The target is a bacterial protein containing a DUF4442 domain. The site centres on its N-terminal helical stretch, which offers aromatic and aliphatic side chains mixed with threonines and an arginine. Nearby strands and loops, and a second helical patch bearing histidines and a lysine, complete the surface.

Target sequence: MSWTDTLLLRTFGWLRIPLIALVQPKVICLTKERTEIKIPLNYVTKNHLNCMYFGALTIGADCAGGLFALHYIHKTGNKINFLFKDFKADFLRRAESDVHFINKEGPKIITAIKQAIKTGERINKSVHITAITPKVSGNDPVARFALTLSLKVKKQ

The starting design is a 92-residue minibinder made mostly of β-strands: DDGFTYNLPFTVELSNGDTATFIYRFEGDDVTSVTIEYGGRSYTADDDDDDEYSEEEDDEVTFIAYDEDGNRYRITVTFDDDDIDLEIERLN

All structures here are computed, and every gain or loss in binding is a prediction, not a measurement. Each step edits the template, meaning the best design so far, and is judged against it.

Step 1 is D51A, in the binder's helix, where the aspartate only grazes the target's W3. The edit is predicted to be damaging. No reliable bound arrangement emerges, which so faint a contact does not explain. The template keeps D51.

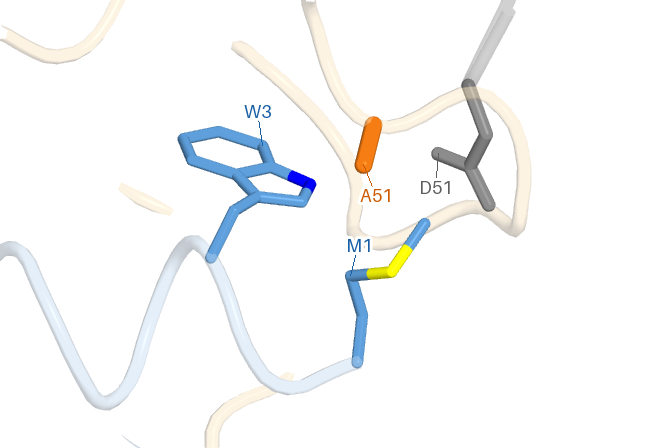
D51A near the target's M1 and W3, with the old side chain in gray, the new one in orange and target residues in blue. Only one of the repeated predictions is pictured each time, with dashes for its possible hydrogen bonds; a bond that most other predictions lack is treated as absent in the text.

Step 2, D58G, changes a binder loop residue that rests against the target's P40 and hydrogen-bonds through its backbone to the target's R10. Predicted affinity decreases, and the model cannot place the binder with confidence. Glycine could still make a backbone bond, so the aspartate side chain may be what steadies this loop. The edit is dropped.

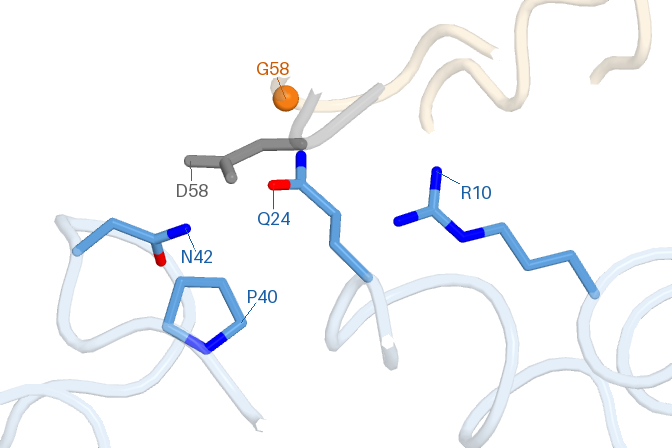
D58G with the target's R10, Q24, P40 and N42.

Step 3 combines Y24L+F79H. The binder's Y24, on strand 2, lies against the target's L7 and L8 and hydrogen-bonds to T11 and the L7 backbone. Its F79, on strand 7, covers the target's L7, R10, T11 and W14. Predicted affinity decreases sharply, leaving no dependable pose. Leucine lacks the tyrosine hydroxyl and histidine is more polar than phenylalanine, so either could be responsible. Neither is kept.

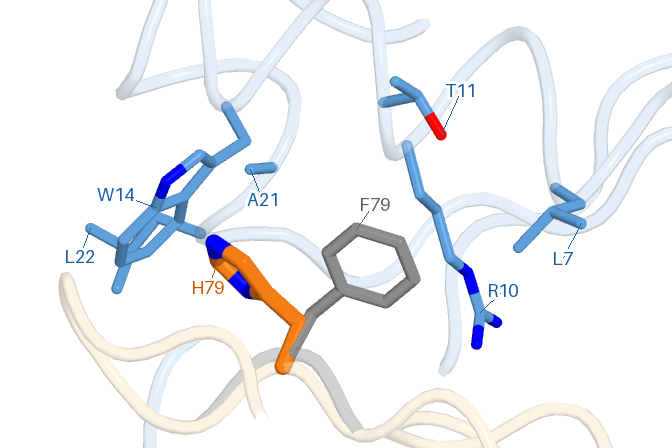
F79H, with the variant overlaid on the earlier pose, beside the target's L7, R10, T11 and W14.

Step 4, D58P, returns to the loop aspartate that meets the target's R10 and P40. Proline is predicted to be damaging, and the binder's position becomes uncertain. A ring that restricts the backbone and removes its NH is apparently no better a substitute than flexible glycine, so D58 stays.

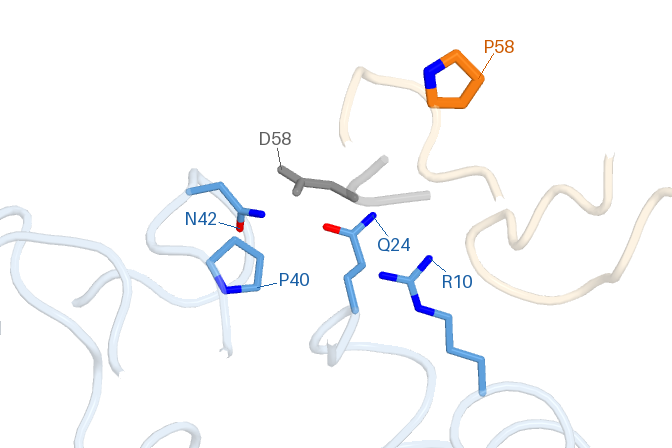
D58P, with the variant overlaid on the earlier pose, near the target's R10, Q24 and P40.

In step 5, V31I alters a strand 3 residue that sits against the target's T4. Predicted affinity increases. Isoleucine retains that contact and also reaches the target's L8. The extra carbon probably fills nonpolar space while preserving the β-branching that suits a strand. I31 joins the template.

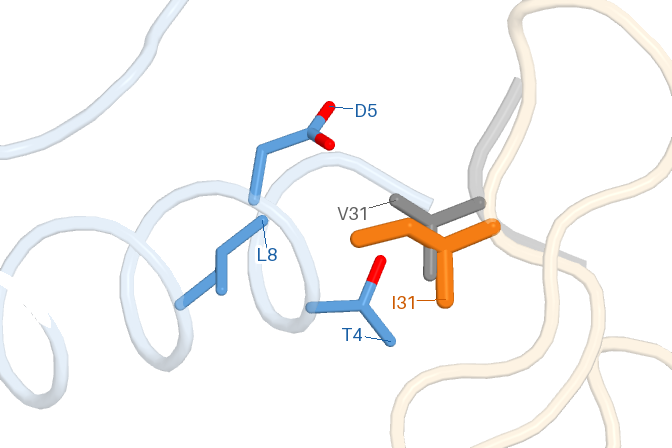
V31I with the target's T4, D5 and L8.

Step 6 is Y24T, at the tyrosine that both packs and hydrogen-bonds along the target's L7, L8 and T11. This is predicted to be severely damaging, with no convincing complex. Threonine has a hydroxyl but is probably too short to deliver it to the same partners, and it lacks the ring that covers the leucines. Y24 remains.

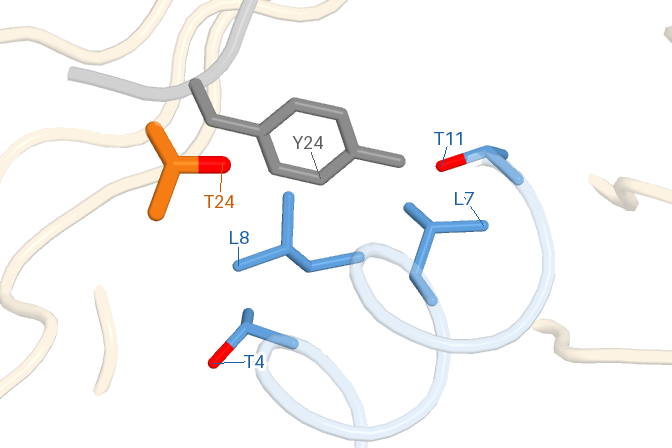
Y24T with the target's T4, L7, L8 and T11.

Step 7, D58W, puts an indole where the aspartate lies by the target's R10 and P40. A large decrease in predicted affinity follows, and no pose is trustworthy. Crowding is possible, though bulk cannot account for the glycine result. The template is unchanged.

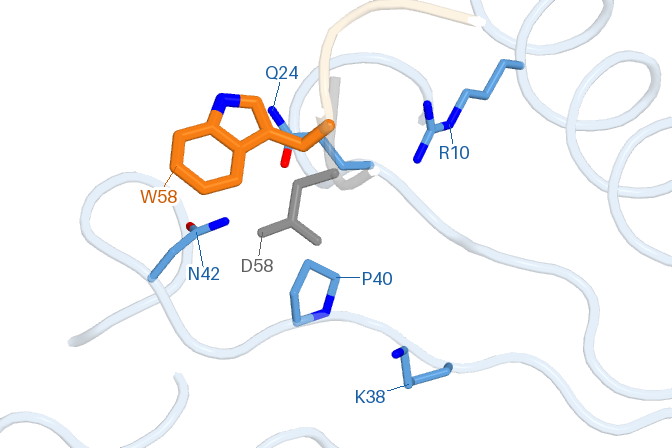
D58W with the target's R10, Q24, K38 and P40.

Step 8 tries D58M, a flexible, nonpolar side chain at that same contact with the target's R10 and P40. It too is predicted to be highly damaging and yields no settled binding mode. Every replacement so far removes a negative charge near the target's R10 and K38. That may matter, although no salt bridge is modelled there. Methionine is discarded.

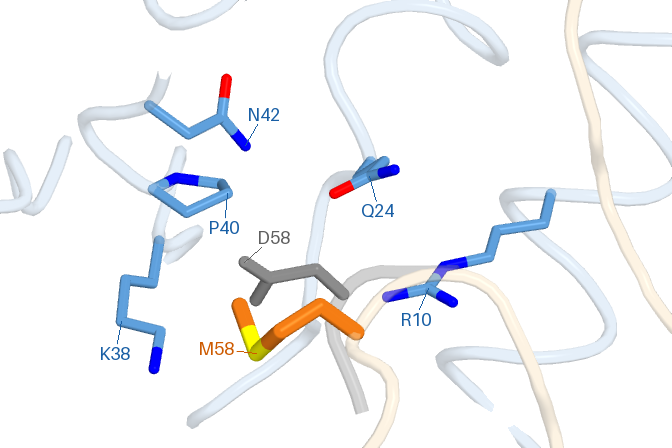
D58M with the target's R10, Q24, K38 and P40.

With D58Y in step 9, the aspartate beside the target's R10 and P40 gives way to a ring carrying a hydroxyl. Predicted affinity decreases steeply, again without a credible pose. A neutral polar group does not seem to stand in for the short carboxylate, and D58 is retained.

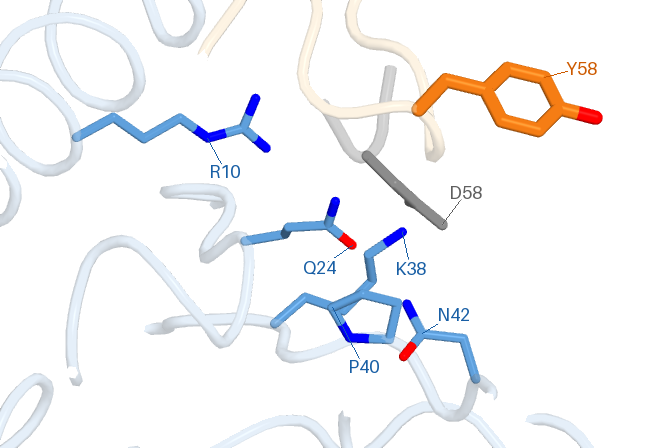
D58Y, with the variant overlaid on the earlier pose, near the target's R10, K38 and P40.

Step 10 is E56N, on strand 5. The glutamate hydrogen-bonds to the target's S2, T6 and W3 backbone, and leans on W3 and K26. The edit is predicted to be tolerated, with little change either way. Yet asparagine makes no lasting contact with the target. The glutamate's bonds may therefore do little more than repay the cost of removing it from water. With nothing gained, the template keeps E56.

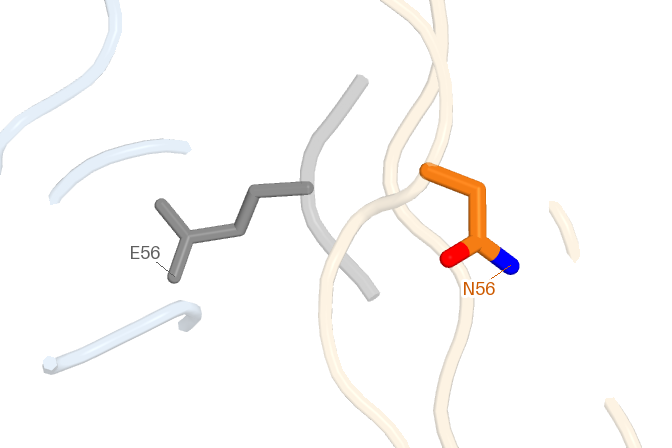
E56N, with the old binder overlaid on the new pose and no target residue near enough to draw.

Step 11 pairs F4E+E13T. The binder's F4, in a loop, now only brushes the target's K75, while its E13, on strand 1, has no persistent contact. The pair is predicted to be advantageous. Neither new residue touches the target steadily, so contacts do not explain the gain. Long-range attraction between E4 and the target's K75, or threonine's preference for strands, could contribute, but the effects cannot be separated. Both edits carry forward.

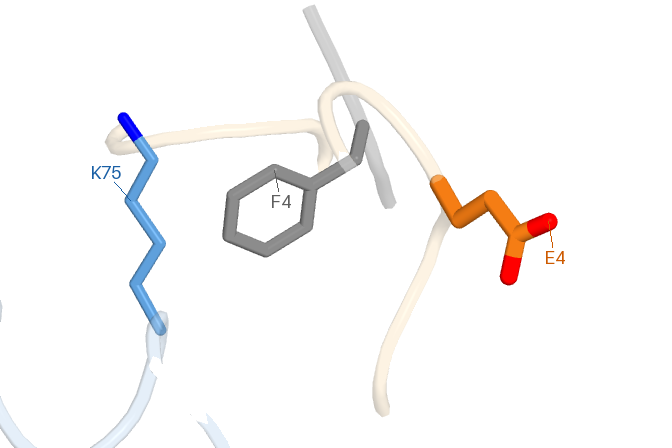
F4E beside the target's K75.

Step 12 is D46N+F79L. The binder's loop residue D46 has no regular partner on the target, and its F79 sits on the target's L7, R10 and T11. Predicted affinity decreases. N46 just skims the target's W3, and L79 contacts the target's W14 and A21 instead of the former partners. The binder's V12 and D82 pick up the target's W14, and its F22 picks up T11. Meanwhile the binder's F10, V12 and V61 lose the target's T11, L15 and L7, respectively. This suggests the interface shifts without the phenyl ring, although D46N may share responsibility. Both edits are set aside.

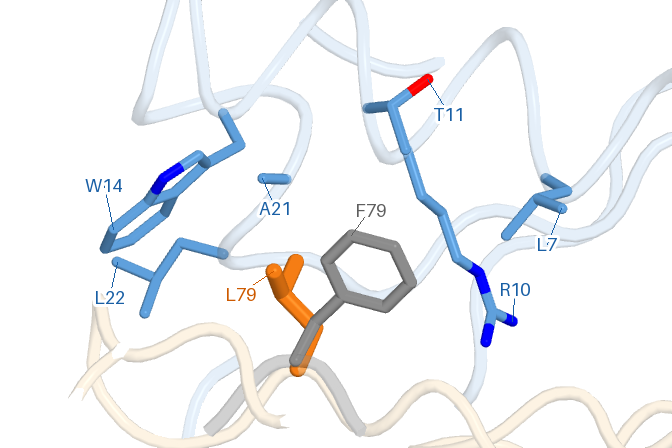
F79L with the target's L7, R10, T11, W14 and A21.

Step 13, E56V, revisits the glutamate that bonds to the target's S2, T6 and W3 backbone and lies against W3 and K26. Valine is predicted to be advantageous. It gives up the hydrogen bonds but packs against the target's W3, T6 and K26, and the binder's D51 gains contact with the target's M1. Together with the asparagine result, this implies that the polar bonds are dispensable and that compact nonpolar packing is worth more here. V56 enters the template.

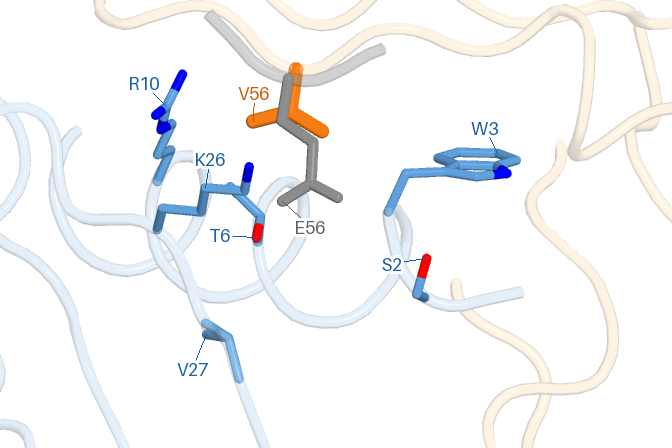
E56V with the target's S2, W3, T6 and K26.

Step 14 makes D48L+D58Y. The binder's helical D48 scarcely reaches the target's M1. Its D58 holds the backbone bond to the target's R10 and touches Q24 and P40. The combination is predicted to be strongly damaging. L48 does settle against the target's M1, and Y58 stays on P40, but its backbone bond moves from R10 to Q24. The binder's V12 also loses the target's L15. Since D58Y alone gave a large predicted loss on an earlier template, it is the likelier cause, and the effect of L48 remains unknown. Neither is adopted.

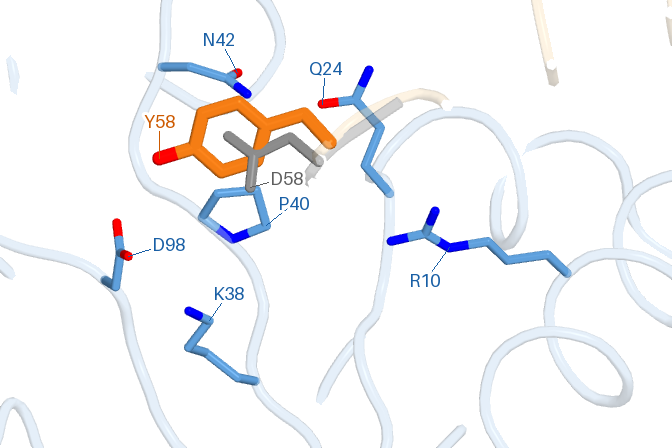
D58Y with the target's R10, Q24, K38 and P40.

Step 15 is D51N. In the current template, this aspartate rests on the target's M1 and hydrogen-bonds to both the M1 backbone and W3. Predicted affinity decreases. Asparagine lies against W3 but makes neither bond. The binder's V61 loses the target's W3, while its V12 and D47 gain the target's W14 and M1, respectively. Because both alanine and the similarly sized asparagine fall short, the carboxylate itself probably matters, perhaps through its charge near the target's N-terminus. D51 stays.

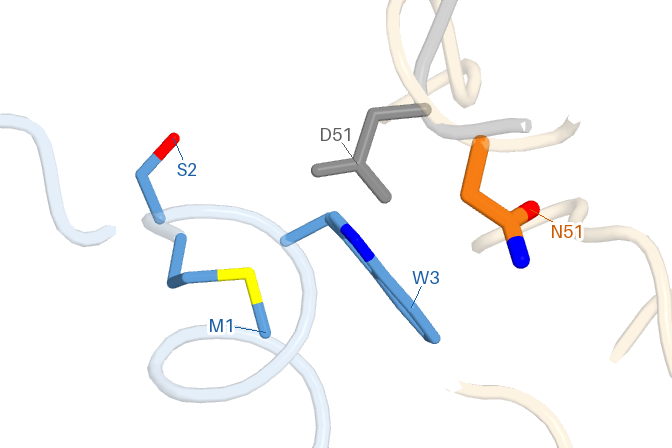
D51N with the target's M1, S2 and W3.

Step 16, D83K, reverses a charge on strand 8, where the aspartate has only glancing contact with the target's W14. The swap is predicted to be tolerated, leaving binding about the same. Lysine is just as marginal against W14, suggesting a peripheral position with little charge preference. The template keeps D83.

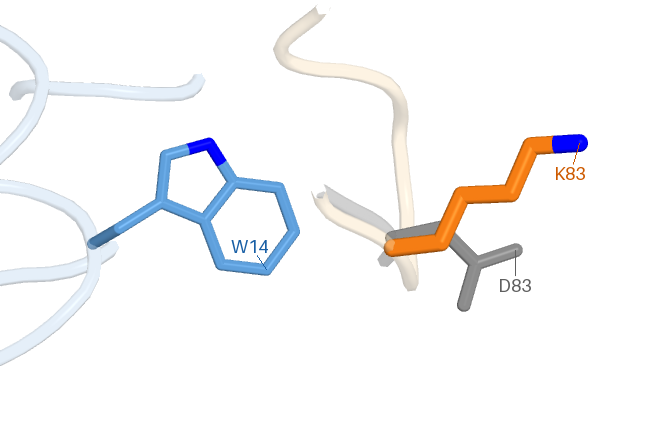
D83K beside the target's W14.

The best design is the template from step 13, carrying F4E+E13T+V31I+E56V. It is predicted to bind far better than the starting design, and its interface is modelled with confidence.

Final sequence: DDGETYNLPFTVTLSNGDTATFIYRFEGDDITSVTIEYGGRSYTADDDDDDEYSEVEDDEVTFIAYDEDGNRYRITVTFDDDDIDLEIERLN

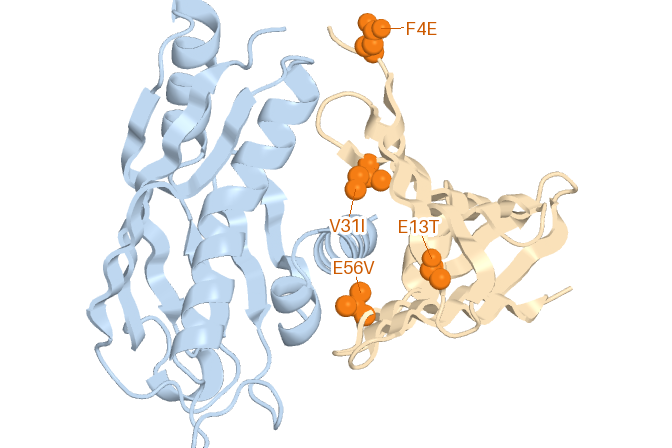
The whole final complex, with the target in pale blue, the binder in pale orange and side chains that differ from the start as orange spheres.

For this target, the predictions favor a largely nonpolar sheet laid over the N-terminal helical stretch. The binder's V34, A45, V61 and F63 cover the target's W3, T4 and L7, and its F10, V12 and I84 extend coverage to the target's F12, W14 and L15. On the flank, the binder's Y6, F26 and D29 meet the target's H71, H74 and K75, with D29 forming a salt bridge to K75. These positions were not varied, so their importance is inferred from contacts alone.

Among the tested binder positions, the predictions favor β-branched hydrophobic residues at 31 and 56: isoleucine to span the target's T4 and L8, and valine against its W3, T6 and K26. Position 24 appears to need tyrosine, with a ring for the target's L7 and L8 and a hydroxyl that reaches T11. Phenylalanine is the safer choice at 79, though its replacements were tested only alongside other edits. E4 and T13 are favored as a pair, and position 83 accepts aspartate or lysine. The predictions argue against shrinking Y24 or replacing the aspartates at 51 and 58, above all with a large residue at 58, even where their side-chain contacts look modest.